# Designing a minibinder against a superoxide dismutase domain

An arginine stands out among the leucines and valines of this target's first strand. The target is a superoxide dismutase copper/zinc binding domain-containing protein from Acanthomorphata, and the binder is an 87-residue miniprotein.

Target sequence: LVLRLTVVLTDWFGPGMSNGQVLFSQAVPQGPTTINVSLMNLNTIAGGYHVHILPIKPGSEEPCSNANIMGHFNPLAWNVSNSPSPGNGTVDQYEIGDLSGKFGMLNDLNQLEALYMDPNMPLTGPYSIVGRSVVVHHANTSSISAVLDLQ

Starting binder: LNPDITFLVLTVYQEGDSYYLDVVYVDKDRKVYPSRQRFKTLDEVFNEAENVFREVIEESDSKNMRKNARIALKILQDFRREVYAAQ

Structure prediction before any mutation:
Amino acid sequence: LVLRLTVVLTDWFGPGMSNGQVLFSQAVPQGPTTINVSLMNLNTIAGGYHVHILPIKPGSEEPCSNANIMGHFNPLAWNVSNSPSPGNGTVDQYEIGDLSGKFGMLNDLNQLEALYMDPNMPLTGPYSIVGRSVVVHHANTSSISAVLDLQ
Amino acid sequence: LNPDITFLVLTVYQEGDSYYLDVVYVDKDRKVYPSRQRFKTLDEVFNEAENVFREVIEESDSKNMRKNARIALKILQDFRREVYAAQ
Repeated sequence: LVLRLTVVLTDWFGPGMSNGQVLFSQAVPQGPTTINVSLMNLNTIAGGYHVHILPIKPGSEEPCSNANIMGHFNPLAWNVSNSPSPGNGTVDQYEIGDLSGKFGMLNDLNQLEALYMDPNMPLTGPYSIVGRSVVVHHANTSSISAVLDLQ
Repeated sequence: LNPDITFLVLTVYQEGDSYYLDVVYVDKDRKVYPSRQRFKTLDEVFNEAENVFREVIEESDSKNMRKNARIALKILQDFRREVYAAQ
């Protein structure tokens, strides 16, 4: 009835062989965000993925470093000790940016093709993820496997 | 369009009797290119929105951006179909 569609399209950056996309769209104002995940060449080494505070810093020596993209995007200061195990809760039981908490970890996968609906992943307003990054982490370290710039 | 686009936000919406296409894109140098276009018909706004994604598909040097734009185009076309069916 109300005509509105927002689509966020971003490129992929990373030091490793992993590639793909996390594409966000919203078809109803204040409605759920559709999250299209297509990740490849994870080589079973990926762990969690999460929205981080800042986008990549192009032209820097390490554009995907933690110093450049900062920590997890958690604007409501959600206490992660209150979250169920990954994939076992509702989206309001995790940090806004916690994709692996909400939808499951990437452990032991080489690829993932998934479509998620998330009413707690804003594309507008003060808690919007636009202008930030999505980071895929290694399973056994906090190091970065790949970054999607949401700037 | 600029083949070095690394980010694009596209919004199609109606306000009053008009339809709008807002596009903000960013290149690899972090230059921001905002735009808003106003149209009188659904066909016009959706045709132009599809053109934006087709230009990324045709012109981007990034395989990931081209792949993502193909998916975005399908999302837009599915939405267009739903909008016309609801008329």

All structures and binding outcomes here are computational estimates, and none has been measured. The binder's first strand pairs with the target's, and its helices rest alongside. Every mutation is in the binder, and each mutant is built from and compared with the best design so far.

## The paired strand and its surroundings

Q: What do F7I in the first strand and V83M in the second helix do?

A: Predicted affinity barely moves, so neither is kept. I7 trades the phenylalanine's broad contacts for target L148, D149 and L150, while M83 reaches target L1 as well as L3.

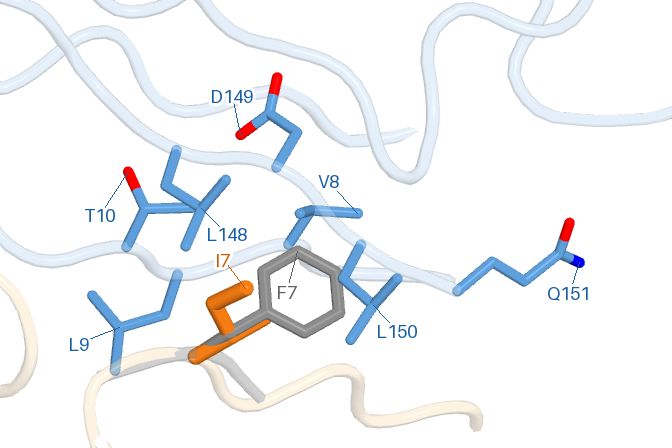
F7I near target V8, D149 and L150, with the old side chain gray, the new one orange and target residues blue. Each close-up shows one of several predicted models, with close polar atoms joined by dashes; the text counts only contacts that most of the models share.

Q: What about V12T in the first strand and R30Y in the third?

A: The pair is computed to be neutral and is set aside. T12 preserves the backbone hydrogen bond to target L5. Y30 lies against target I56 and P58 but loses the arginine's hydrogen bond to the I56 backbone.

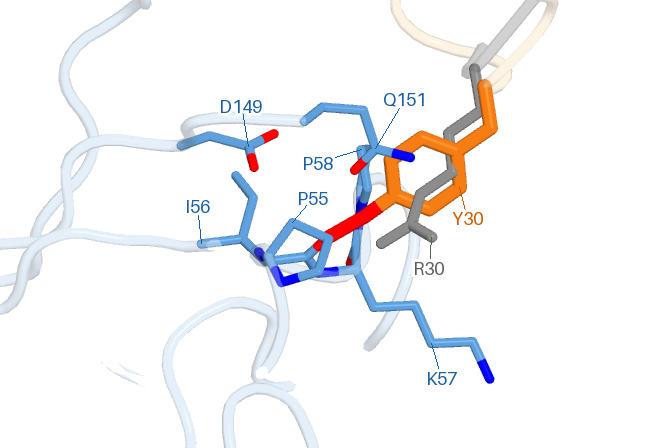
R30Y near target I56, P58 and Q151.

Q: How does L8M fare with L42D, F46W and F53K in the first helix?

A: Predicted affinity falls sharply, and no reliable complex emerges. Binder L8 and F53 had covered target L9, with F53 also meeting V7, while F46 touched target L3. Charges at the formerly hydrophobic positions 42 and 53 may disrupt the fold or interface.

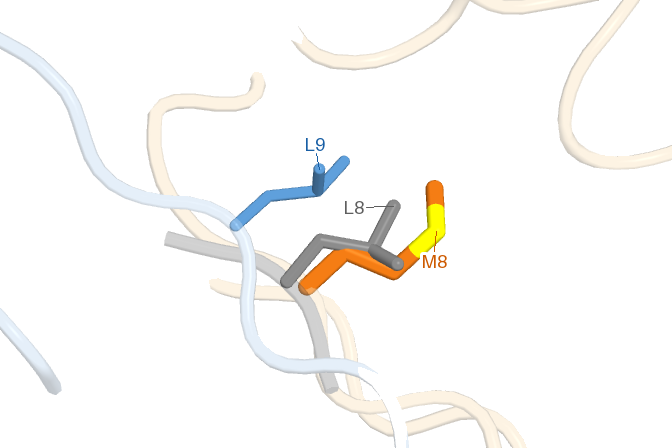
L8M beside target L9.

Q: What follows from L8V and Y19M in the strands, with I75L and L76Q in the second helix?

A: The set is computed to be unfavorable. V8 still meets target L9 and L75 settles against target L5 and S25, but M19 only grazes target L3, where tyrosine had packed. That loss, or polar Q76 near target L5 and V7, may be the cost.

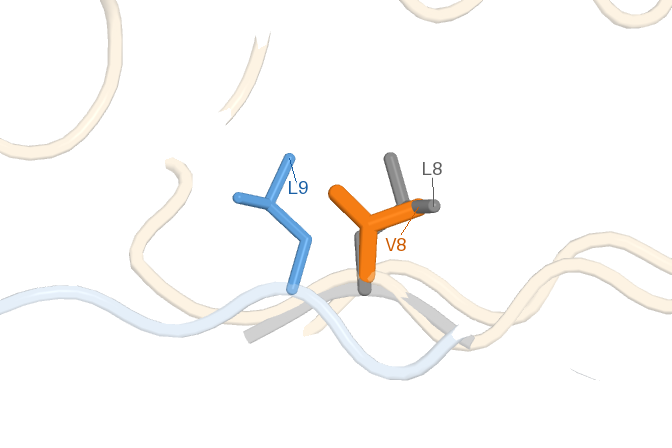
L8V beside target L9.

Q: What happens with F7R and L10I, both in the first strand?

A: Predicted affinity falls. R7 forms a salt bridge with target D149 and a hydrogen bond to Q151, giving up target V8, T10 and V130. I10 keeps its backbone bond to target V7. The new charge pair is evidently not enough to carry this mutant.

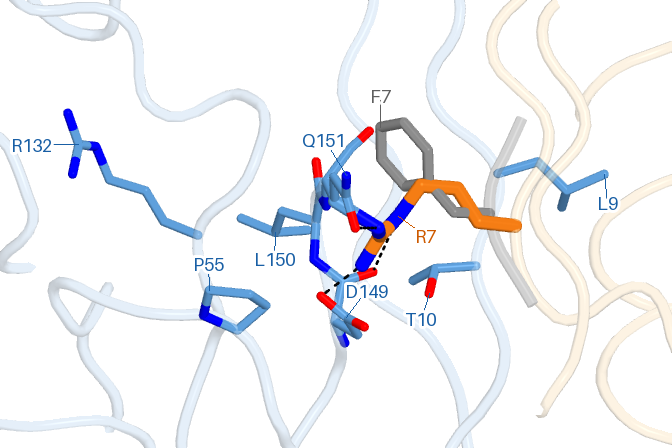
F7R near target D149, L150 and Q151.

Q: And Y13R in the first strand, with L76F in the second helix?

A: This pair is computed to be unfavorable. F76 packs against target L5, but R13 brings a positive charge close to target R4, where tyrosine had rested. Repulsion is a plausible cause, though several contacts elsewhere also shift.

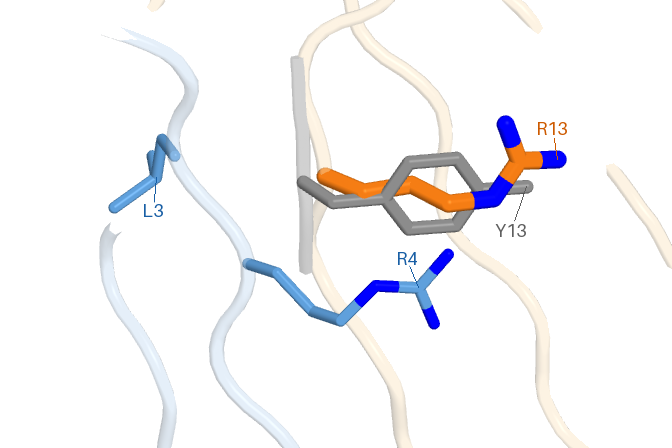
Y13R near target L3 and R4, with the old binder overlaid on the new pose.

## Around the two ends of the target chain

Q: What comes of F7D in the first strand and A86Q at the second helix's end?

A: Predicted affinity rises, and this becomes the best design so far. D7 abandons the phenylalanine's hydrophobic contacts and sits against target Q151 and the like-charged D149. Q86 merely brushes target L1, where alanine had no steady partner. These contacts do not explain the gain.

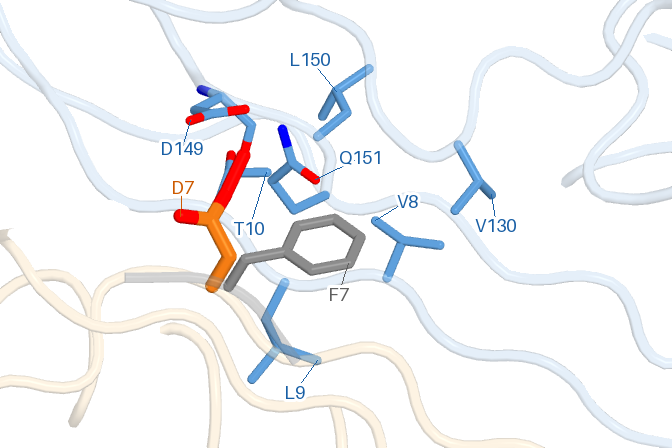
F7D near target V8, D149 and Q151.

Q: What do V12I and, in the third strand, V32F do?

A: Predicted affinity drops. I12 retains the backbone bond to target L5, and F32, like the valine, hardly reaches target Q151. The extra bulk adds no contact, and the reason for the decline is unclear.

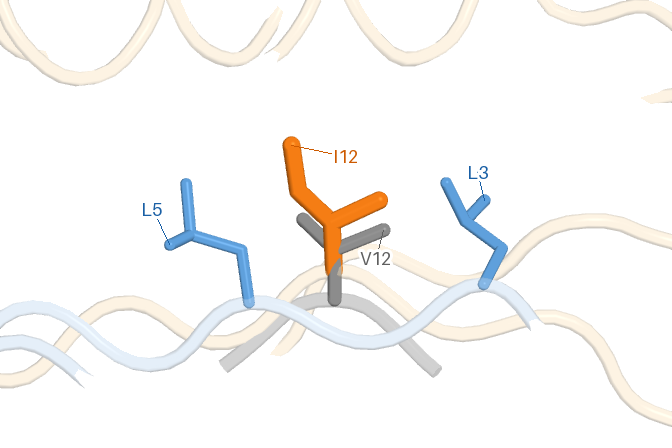
V12I beside target L3 and L5.

Q: How about Q14R in the first strand, with V32A?

A: Predicted affinity holds steady, and neither is adopted. R14 packs against target L3 and bonds to its backbone just as glutamine did. A32 loses only a faint touch on target Q151.

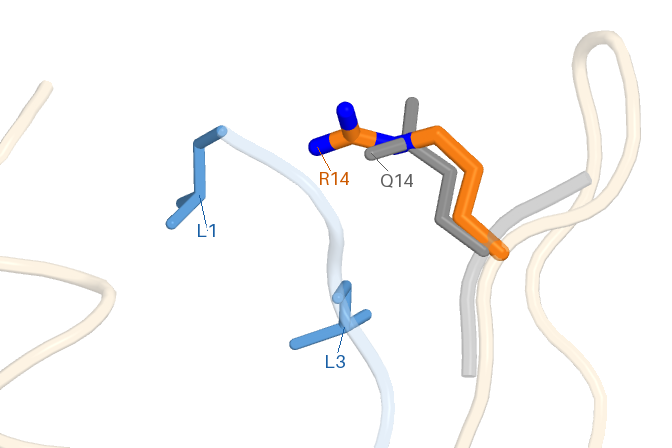
Q14R beside target L1 and L3.

## The first strand and second helix

Q: What is the effect of Y13W with the second-helix mutation N68D?

A: The pair is computed to be favorable, and both are carried forward. W13 takes over the packing against target R4, where a larger ring may suit arginine's flat, charged end. D68 keeps asparagine's contacts with target L9, Q21 and L23 and its hydrogen bond to the T10 backbone. Either mutation could be responsible.

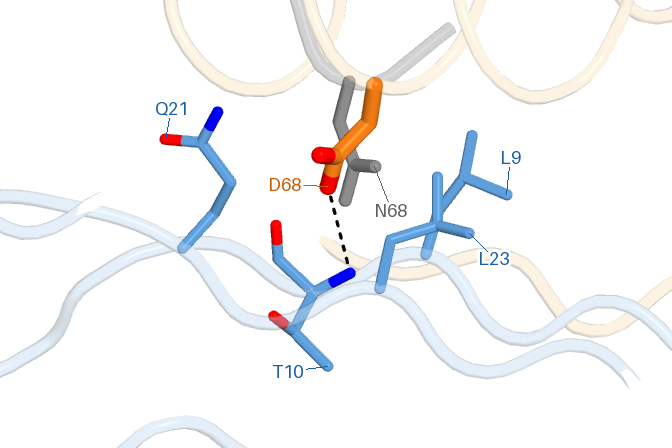
N68D among target L9, T10, Q21 and L23.

Q: What do V9L and V12L do within the first strand?

A: Predicted affinity falls. Binder L12 adds packing against target L3, but binder L9 only skims target V8 and V130, which valine had met closely. Binder T11 also loses its hydrogen bond to target T6. Leucine may fit poorly at position 9.

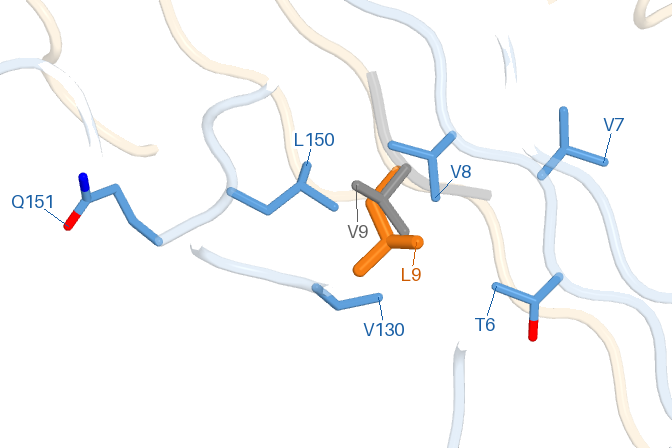
V9L near target T6, V8 and V130.

Q: What if D7A and R70K accompany the reversions W13Y and D68N?

A: The combination is computed to be unfavorable. A7 moves from target D149 to T10, Y13 stays on target R4, and N68 loses target L23. Second-helix position 70 has no steady partner either way. Binder N64 loses hydrogen bonds to target D11 and N19, and binder K67 its salt bridge to target E113, suggesting a less settled helix.

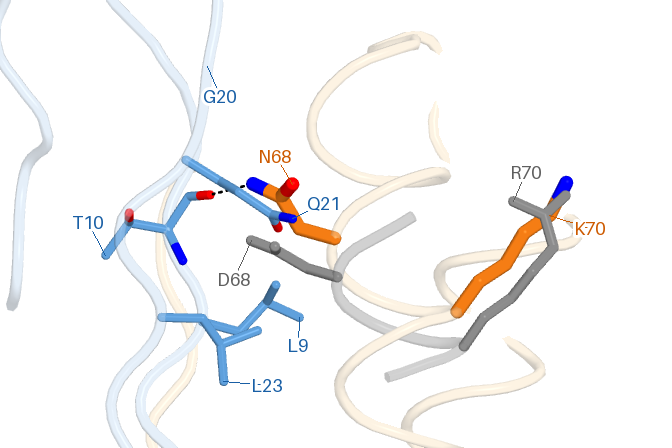
D68N and R70K, with target L9, T10, Q21 and L23.

Q: How does V9L fare alongside V83Y?

A: Predicted affinity declines. Y83 reaches target L1 in addition to L3, but binder L9 again sits loosely by target V8 and V130, and binder D68 loses its bond to the target T10 backbone. Two losses sharing V9L suggest that valine's compact shape fits better.

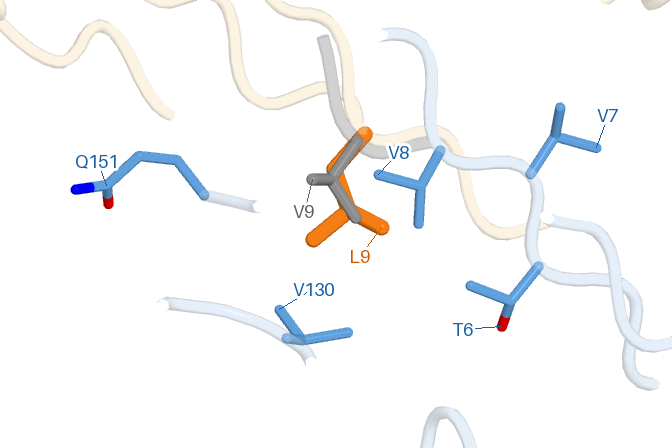
V9L near target V8, V130 and Q151.

Q: What happens on reverting with D7F and D68N?

A: Predicted affinity falls steeply. F7 regains target V8, V130 and L150, while binder V9 loses V130, perhaps displaced by the ring. N68 gives up target L23, and binder N64 its hydrogen bond to target N19. The two reversions' effects cannot be separated.

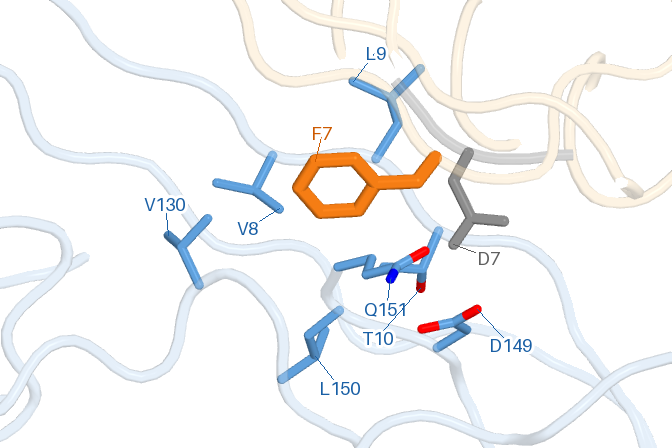
D7F near target V8, V130, L150 and Q151.

Q: What about T11E and V12L, with V26T in the second strand and A69G in the second helix?

A: Predicted affinity rises, and all four enter the best design so far. E11 turns threonine's packing against target R4 into a salt bridge and still hydrogen-bonds to target T6. Binder L12 adds contact with target L3. T26 eases away from target Q151, and G69, like alanine, scarcely meets target L9, though binder A72 now packs there. The salt bridge is an appealing explanation, but it is not isolated.

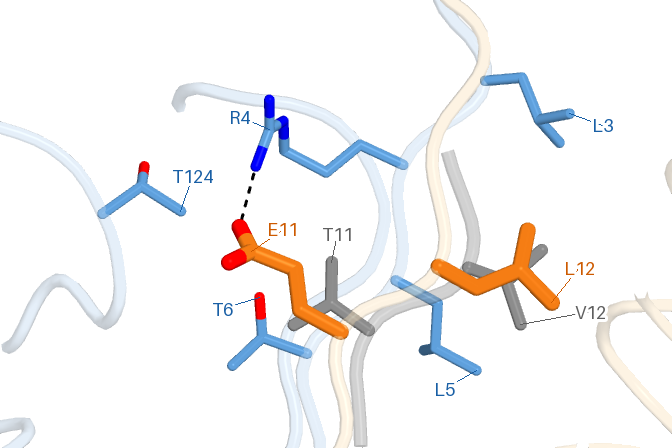
T11E and V12L along target L3, R4, L5 and T6.

Q: What do the reversions D7F and W13Y do here?

A: They are computed to be unfavorable. Y13 remains against target R4. F7 leaves target D149 for V8 and L150, and binder V9 again loses target V130, consistent with the ring competing with its neighbor for space.

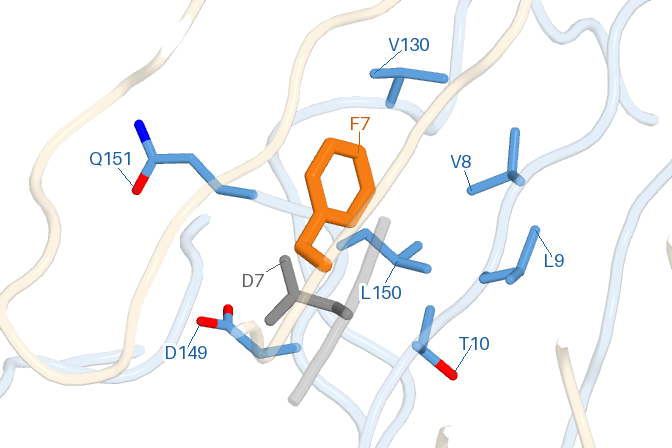
D7F near target V8, D149, L150 and Q151.

Q: What results from L12N and V24A in the strands, with K67R and I75M in the second helix?

A: Predicted affinity plunges, leaving no dependable model of the complex. Binder L12 had packed against target L3, and I75 against target S25. K67 had bonded to target S38 and E113, while V24 barely reached target Q151. Asparagine may weaken the paired strand, or alanine the core, but the cause is unresolved.

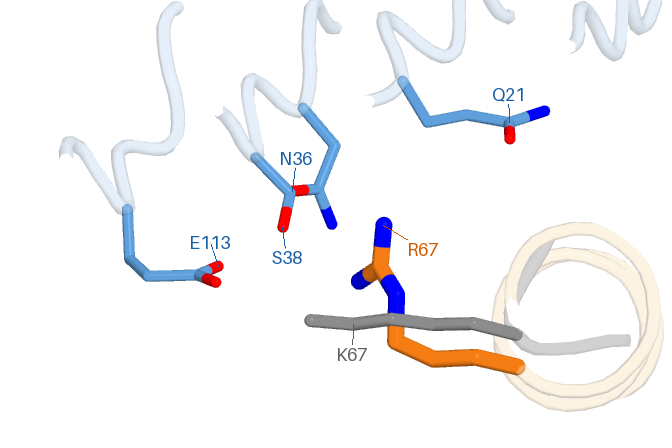
K67R near target S38 and E113.

## What this target wants

The overall best design carries F7D, T11E, V12L, Y13W, V26T, N68D, A69G and A86Q. Its interface is confidently modelled, and its predicted affinity is far above the starting binder's.

Final binder: LNPDITDLVLELWQEGDSYYLDVVYTDKDRKVYPSRQRFKTLDEVFNEAENVFREVIEESDSKNMRKDGRIALKILQDFRREVYAQQ

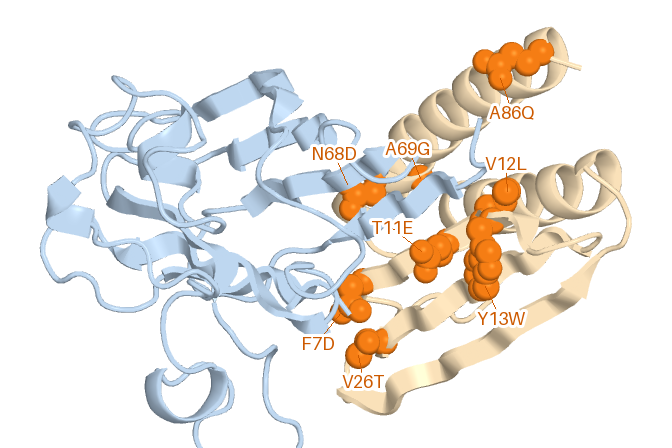
The final complex, with the target pale blue, the binder pale orange and the changed side chains as orange spheres.

The predictions favor backbone pairing from binder positions 6, 8, 10, 12 and 14 to target D11, L9, V7, L5 and L3. Hydrophobic side chains cover that strand: binder L12, Y19, F79 and V83 meet target L3, while binder L8, F53 and M65 meet target L9. Around target R4, the favored design has an acid at 11 and a large aromatic ring at 13.

Near the target's C-terminus, the predictions lean toward valine at binder position 9 and, despite the nearby like charge, aspartate at 7. The second helix supplies polar contacts: binder N64 to target D11 and N19, K67 to target S38 and E113, and D68 to the target T10 backbone.

Since mutations always came in groups, these preferences are inferences. On the same basis, the predictions discourage arginine at binder positions 7 and 13, a return to phenylalanine at 7, leucine at 9, and charges at the hydrophobic positions 42 and 53.